# A nanobody against a halobacterial output domain

The surface this nanobody covers is made of helices and the loops beside them, with acidic side chains scattered among hydrophobic ones. It belongs to a halobacterial output domain-containing protein from Natronoarchaeum. Every structure and binding effect we discuss is computed, and none has been measured.

The target sequence: MDIPPDAETVEIDLDTAVDVQILELVARVADRPVLELPALFDVVDSEALDVIVRDGIGITAMFEYADCMVHIDGTQIAVELLPG

The starting nanobody, a VHH of 125 residues: QVQLQESGGGTVQPGGSLKLSCSAAPELFRMIPAVGWFRQAPGQEREFVAGIRWRDGNTYYADSVKGRFTISRDNAMNAVYLQMNSVKAEDTAVYYCAASLSSRRTTTESQFQYWGQGTQVTVSS

In silico complex, binder last:
């Protein structure tokens, strides 16, 4: 809902697993290789998240991951770097 | 350069057994929720064989290998194995190890981001 205007946003591709799309967007925003990020499944239940976003309607979620705030808002993923 | 590396391929008689191994760089195993084996026979598309979820060790198999092949893992060795028993001529193929960054359970090769170079298995009578 309150996605900052300077957050980087992508439309969710339902043919691709949502957790992979989160990983790739966070890697881009944080300017870090994917394999240097913390494991996403240590922060959230990434399998459950993928299921509810894929099969749900109007799903909204927000969590901190890899020095970023990750937002899911229905059809979009948005990522902003947290102040350090 | 992240690499998966298969080993253990070779020639085996029908009804025999063979064990394939897959090793990976430690940084990949930290991130991976799933590892799978695929195979490709000459002139065929690459097909799923077996998969294992890293977190809980749950396994899943293509119908054509159920009861004959077993996938397993060794966390200490950063390795995944494919035990092939009761092999048939139709099992002749190049076998590939693959890893997925997604927790989604899938048999679709496009959902696996990291691949080995392949190891040849030949079943010959």
């Amino acid at each position: 809902m309150d996605i900052p205007p300077d957050a980087e946003t992508v439309e969710i591709d339902l043919d691709t697993a949502v957790d992979v799309q989160i990983l790739e967007l966070v890697a881009r925003v944080a300017d870090r290789p994917v394999l240097e990020l913390p494991a996403l499944f240590d922060v959230v239940d990434s399998e459950a998240l993928d299921v509810i976003v894929r099969d749900g309607i109007g799903i909204t979620a927000m969590f901190e991951y890899a020095d970023c705030m990750v937002h899911i808002d229905g059809t979009q993923i948005a990522v902003e770097l947290l102040p350090g | 350069q992240v690499q998966l590396q298969e080993s253990g391929g070779g020639t085996v008689q029908p009804g025999g057994s063979l064990k394939l191994s897959c090793s990976a760089a430690p940084e990949l195993f930290r991130m991976i929720p799933a590892v799978g084996w695929f195979r490709q026979a000459p002139g065929q598309e690459r097909e799923f064989v077996a998969g294992i979820r890293w977190r809980d060790g749950n396994t899943y198999y293509a119908d054509s290998v159920k009861g004959r092949f077993t996938i397993s893992r060794d966390n200490a060795m950063n390795a995944v194995y494919l035990q092939m028993n009761s092999v048939k001529a139709e099992d002749t193929a190049v076998y590939y190890c693959a890893a997925s960054l997604s927790s989604r359970r899938t048999t679709t090769e496009s959902q696996f981001q990291y691949w080995g170079q392949g190891t040849q298995v030949t079943v010959s009578s």

Numbering runs sequentially along each chain and follows no antibody scheme. In the starting model, the binder's CDR1 lies along target V34, L35, L37, A39 and F41. CDR2 reaches target F41 and E47, while CDR3 spans target D15, A17, D19, V34, L35, S46, E47 and D50.

Mutations always refer to the binder. We compare each variant with the parent sequence, meaning the best design up to that point.

## CDR3 and the acidic patch

We begin with R104F in CDR3, which is predicted to bind more weakly. The arginine forms a salt bridge with target D50, although it also sits near the positive charge of target R54. Phenylalanine lies against target A17, V18, D19, S46, E47 and D50, but cannot pair with a charge, and binder S103 loses its hold on target S46 and E47. An aromatic ring among carboxylates seems a poor exchange for the salt bridge, so we keep arginine.

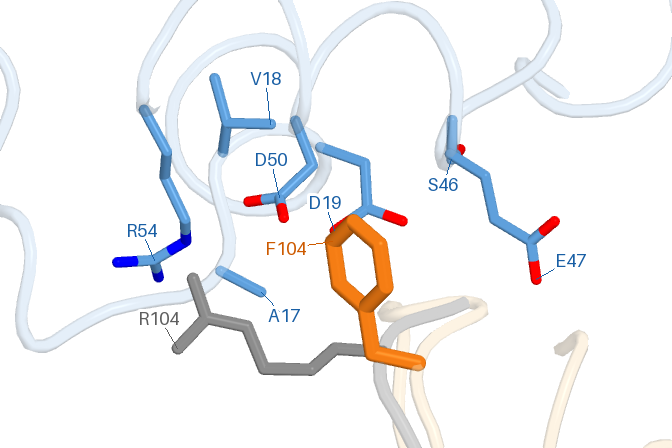
R104F near target D19, E47, D50 and R54, with the old side chain gray, the new one orange and target residues blue, as in all the close-ups. Throughout, dashed lines are the polar contacts of just the one model drawn; the description keeps to bonds found in a majority of the models.

Next come I32V in CDR1 and S103M in CDR3, and the modelled interaction gets stronger. Binder I32 only grazes target F41, and valine makes no lasting contact. At 103, methionine gives up serine's hydrogen bond to target S46, keeps the backbone hydrogen bond to target D19, and rests against target F41 and E47. Covering the F41 ring is a plausible source of the gain, though this pair cannot separate the two mutations. Both enter the parent sequence.

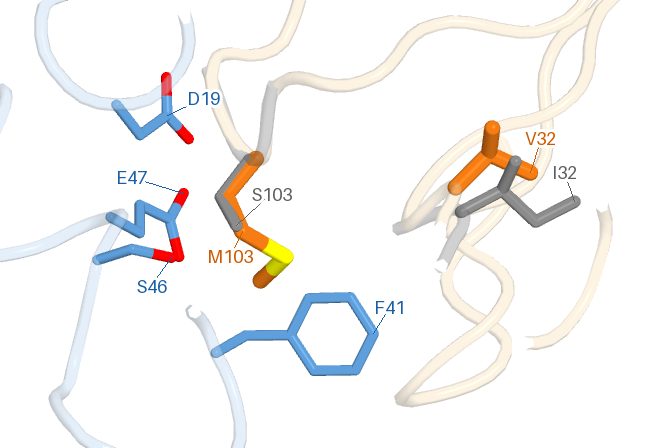
S103M and I32V, with target D19, F41, S46 and E47.

## The CDR1 side of the interface

With M31K in CDR1, the modelled interface deteriorates. Methionine lies across a nonpolar patch of target V34, L35, L37 and A39. Lysine retains only the L35 packing and adds a hydrogen bond to the backbone of target L37. Meanwhile, binder R30 loses its hydrogen bonds to the backbone of target L35 and L37. Lysine may be competing with its neighbor while covering less of the patch, and methionine stays.

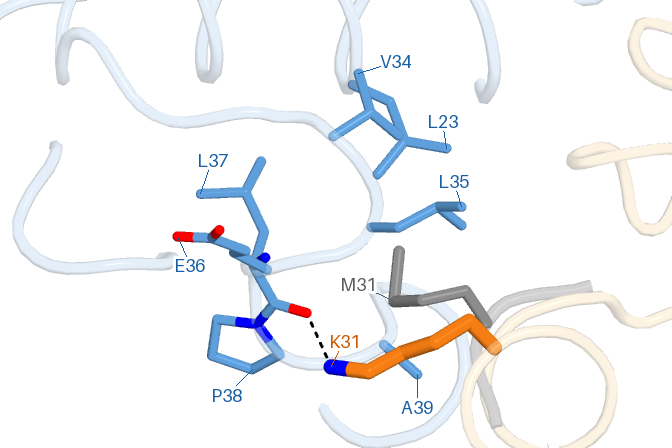
M31K beside target V34, L35, L37 and A39.

V35I, also in CDR1, leaves predicted binding about the same. Neither valine nor isoleucine maintains contact with the target here, so the extra carbon has nothing to engage. The parent sequence keeps valine.

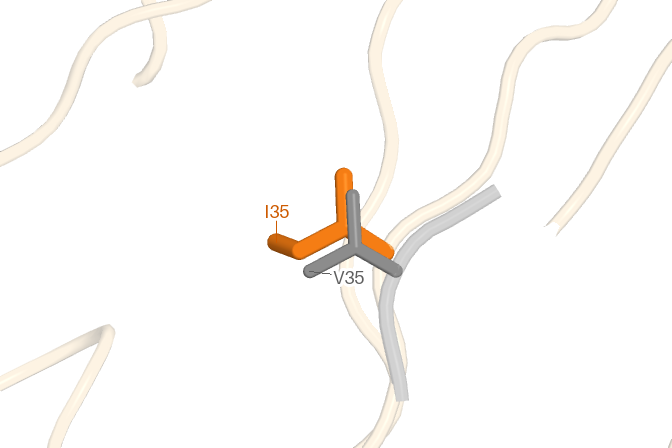
V35I, with no target residue near enough to be drawn.

Combining L28F with M31K in CDR1 produces no clear change in the modelled interaction. Phenylalanine settles against target L35, where the parent's leucine has no consistent contact. Lysine again displaces binder R30, now bonding to the backbone of both target L35 and L37. Since M31K alone is unfavorable, the ring may be offsetting its cost. We carry neither mutation forward from this variant.

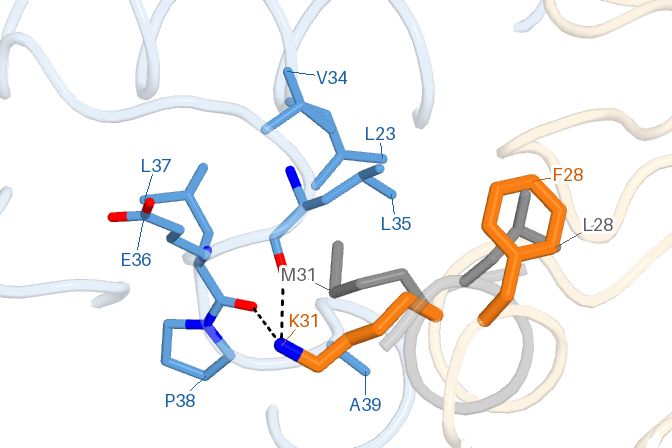
L28F and M31K along the target stretch from V34 to A39.

## Around target F41, D19 and L35

P33I in CDR1 together with R53L in CDR2 is predicted to destabilize the complex greatly. Isoleucine still touches target F41, as proline does, but leucine cannot replace arginine's salt bridge to target E47. Elsewhere, binder M31 and L101 lose contact with target V34, and binder S102 loses its hydrogen bond to target D19. The missing charge pair could be responsible, as could a loop freed from proline's constraint. Both original residues stay.

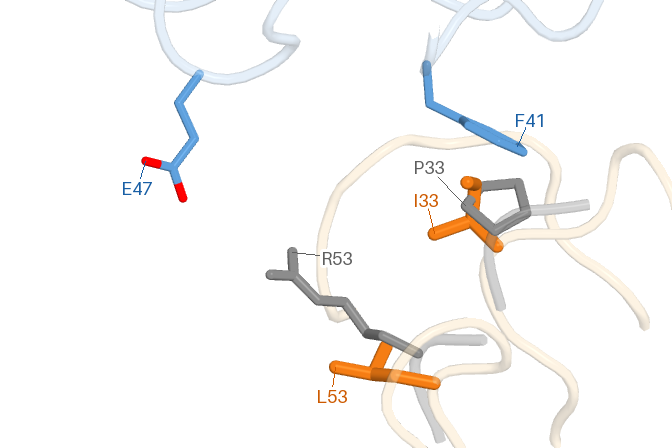
P33I and R53L, with target F41 and E47.

For S102A in CDR3, the modelled interface improves. Serine donates a hydrogen bond to target D19, whereas alanine only brushes target A17, D19 and V20. Binder L28 gains contact with target L35, and binder R55 loses a salt bridge to target D42. These contacts do not readily explain the gain. Perhaps serine's hydrogen bond fails to repay the cost of taking its hydroxyl out of water. Alanine joins the parent sequence.

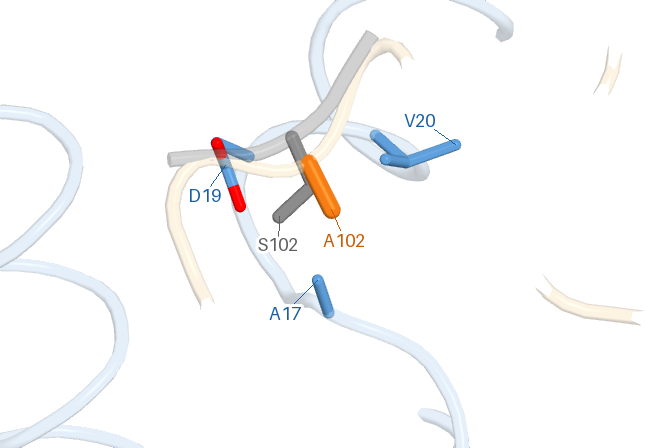
S102A beside target A17, D19 and V20.

Now we take L28F alone, and the nanobody is predicted to bind more tightly. In this background both leucine and phenylalanine lean on target L35, but the ring offers a broader nonpolar face. Binder M31 also reaches target L23, suggesting that CDR1 fits more snugly. The parent sequence now has F28.

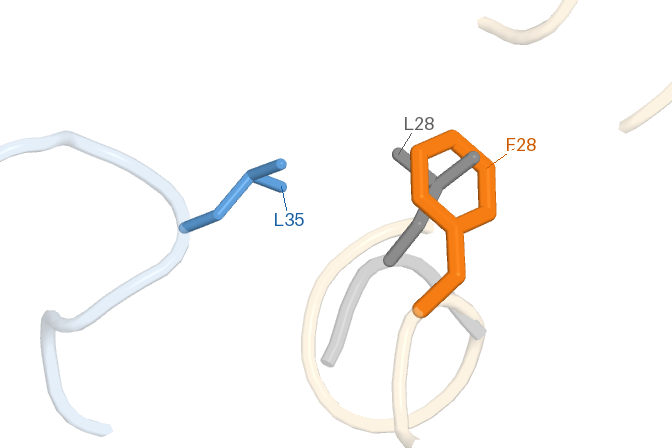
L28F against target L35.

Placing M31K on this parent makes the modelled interaction weaker. Methionine's packing across target L23, L35, L37 and A39 shrinks to L35 alone. Lysine once more takes the backbone hydrogen bonds to target L35 and L37 from binder R30, which now pairs with target D42. That new salt bridge apparently cannot compensate. We keep M31, which does better than lysine with or without F28.

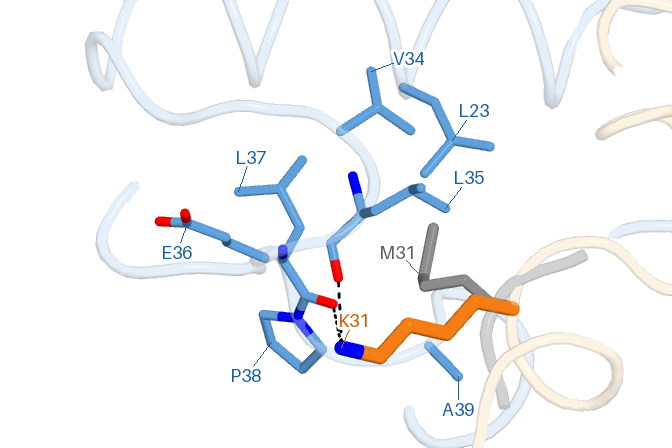
M31K, with target L23, V34, L35, L37 and A39.

P33K in CDR1 is predicted to bind far more weakly. Proline sits against target F41, while the lysine variant has no reliable placement on the target, so we cannot describe its contacts. A flexible, charged side chain may suit neither the aromatic neighbor nor the shape of the loop. Proline remains.

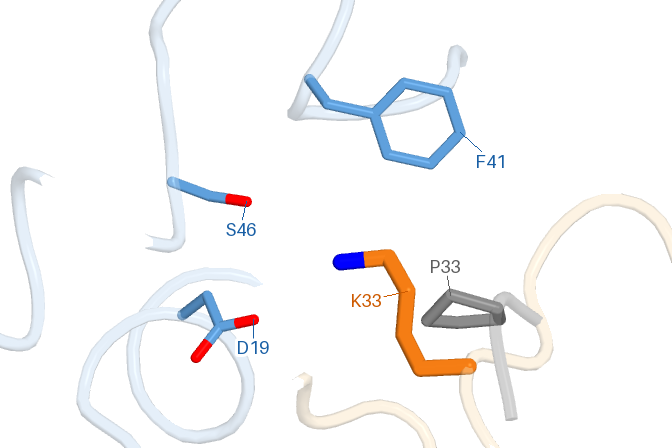
P33K near target D19, F41 and S46.

## CDR3 and its neighbors

When R104I in CDR3 is paired with Y114F at the end of that loop, the modelled interface deteriorates sharply. In the parent, R104 bridges to target D50 and lies against target A17 and R54, while Y114 touches target L35. The variant yields no dependable binding arrangement. Losing the charge is a reasonable suspect, given R104F, but losing the tyrosine hydroxyl may matter too. Neither mutation is kept.

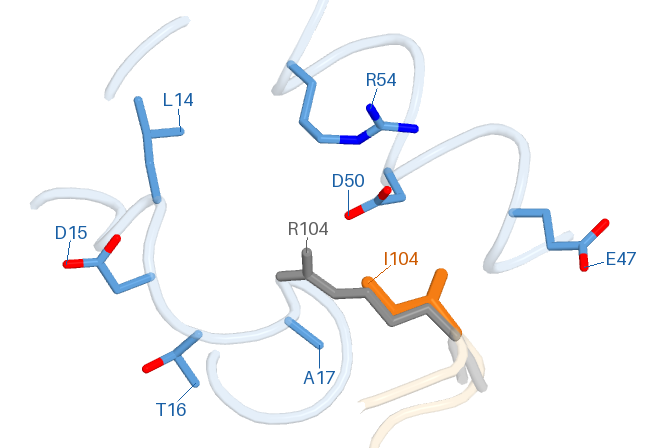
R104I, with target A17, E47, D50 and R54.

R30Y in CDR1 with R104Q in CDR3 also makes the modelled interaction much weaker. The mutations remove the arginine that bonds to the backbone of target L35 and L37 and the one that pairs with target D50. No trustworthy complex emerges, so we cannot divide the cost between them. Stripping positive charge from a binder facing an acidic surface is a likely handicap, and both arginines stay.

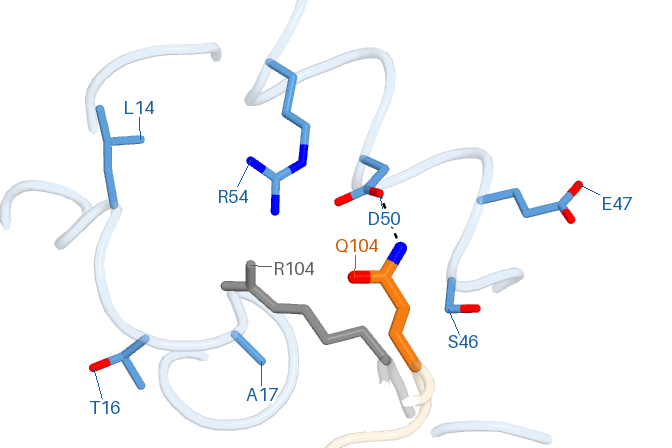
R104Q among target A17, S46, E47, D50 and R54.

The reversion A102S is predicted to destabilize the complex. Serine restores the hydrogen bond to target D19 in place of alanine's glancing contacts, but binder L101 loses its contact with target L23. Alanine is thus favored in both directions, possibly because it lets the neighboring leucine sit better. Notice that adding a hydrogen bond need not improve an interface. We retain alanine.

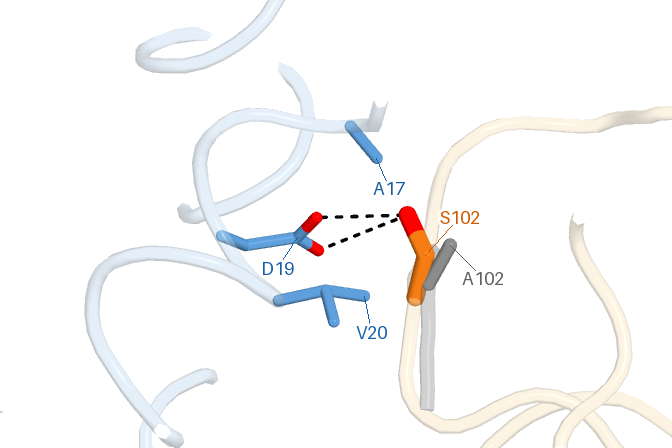
A102S next to target A17, D19 and V20.

With L101F in CDR3, predicted binding becomes far weaker. Leucine fits against target L23 and V34, and phenylalanine touches both while also reaching target L35. However, binder R30 loses its bonds to the backbone of target L35 and L37, and binder M31 leaves target L23. The larger ring seems to crowd a patch that CDR3 shares with CDR1, so leucine stays.

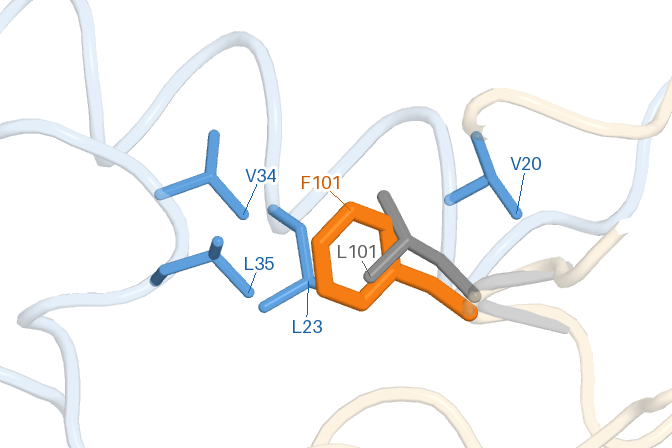
L101F, with target V20, L23, V34 and L35.

Reverting position 103 with M103S causes a large deterioration of the modelled interface. Serine keeps the backbone bond to target D19 and adds hydrogen bonds to target D19 and S46, but no longer covers target F41. Binder R30 also loses its bonds to the target backbone, and binder M31 its contact with target L23. This variant isolates methionine's value, at least in the present parent, and suggests that nonpolar reach matters more here than extra polar bonds. We keep M103.

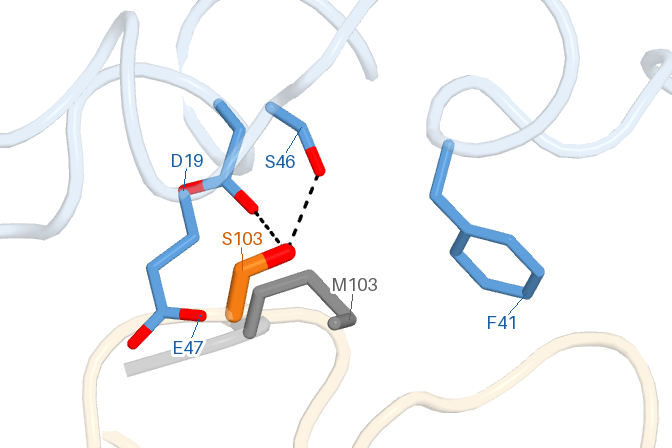
M103S among target D19, F41, S46 and E47.

L101D is predicted to bind much more weakly. Leucine's contacts with target L23 and V34 give way to a variant that cannot be placed with confidence. Aspartate would bring a negative charge to a hydrophobic patch on an already acidic target, which probably explains the loss. Leucine is retained.

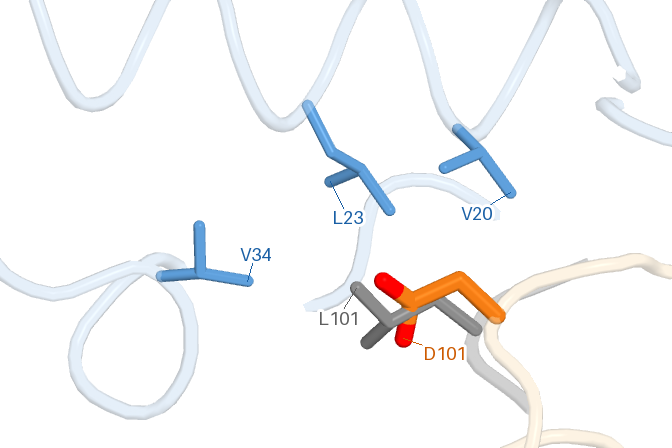
L101D laid onto the parent's pose, with target V20, L23 and V34.

Introducing A102Y and Q111Y together in CDR3 makes the modelled interaction far weaker. In the parent, A102 sits lightly by target A17, D19 and V20, and Q111 hydrogen-bonds to the backbone of target D15 and A17. The variant's position on the target is uncertain. Tyrosine may be too bulky at 102, or unable to reproduce glutamine's bonds at 111. We adopt neither.

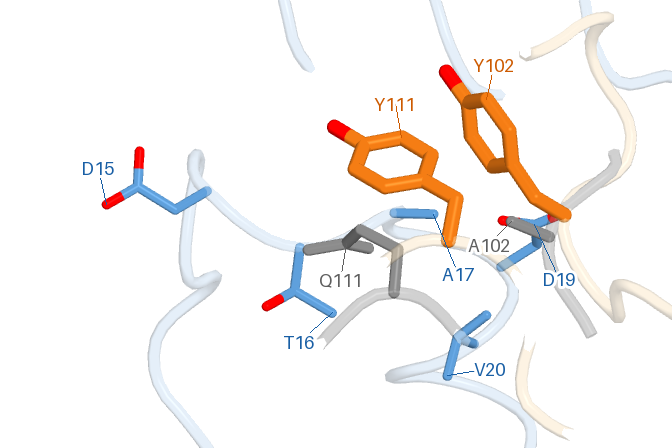
A102Y and Q111Y, with target D15, T16, A17, D19 and V20.

## CDR2 against target F41

R55S in CDR2 is predicted to destabilize the complex severely. Arginine lies against the ring of target F41, whereas the short serine makes no persistent contact, and binder M31 again loses target L23. Arginine probably contributes both its long packing surface and a positive charge near target D42. It stays in the parent sequence.

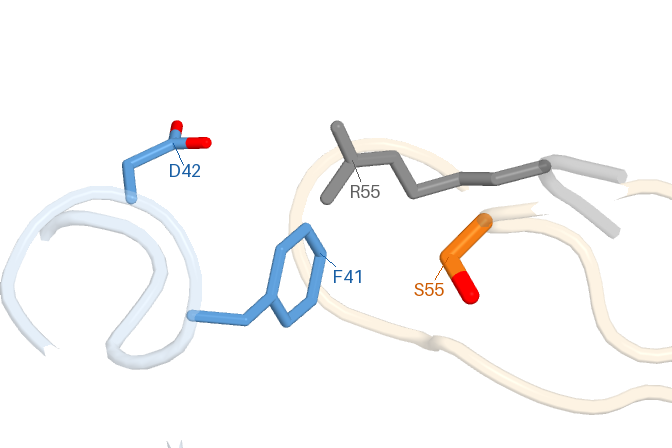
R55S beside target F41 and D42.

## What this target wants from a binder

The best design overall carries L28F, I32V, S102A and S103M. It has a confidently modelled interface and is predicted to bind far more tightly than the starting nanobody.

Its sequence: QVQLQESGGGTVQPGGSLKLSCSAAPEFFRMVPAVGWFRQAPGQEREFVAGIRWRDGNTYYADSVKGRFTISRDNAMNAVYLQMNSVKAEDTAVYYCAASLAMRRTTTESQFQYWGQGTQVTVSS

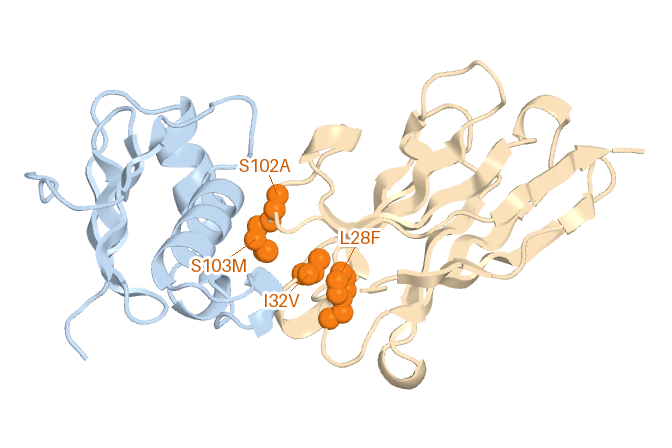
The whole final complex, with the target pale blue, the binder pale orange and the side chains that differ from the start as orange spheres.

The predictions favor well-fitted nonpolar side chains over two areas. Around target L23, V34 and L35, they favor the binder's phenylalanine at 28, methionine at 31 and leucine at 101. Around target F41, they favor methionine at 103, proline at 33 and the long arginine at 55. Between the binder's L101 and M103, a small alanine is preferred to serine.

Polar contacts frame this packing. Binder R104 pairs with target D50, and phenylalanine does worse in its place. Binder R53 pairs with target E47, while binder R30 and Q111 hold the target's backbone. These three look worth preserving, although each is mutated only alongside another residue.

The predictions argue against lysine at binder positions 31 and 33, against aspartate or an aromatic ring at 101, and against shortening 55 or 103 to serine. Above all, they favor changes that leave neighboring contacts intact, since a new hydrogen bond or a larger side chain can cost more elsewhere than it gains.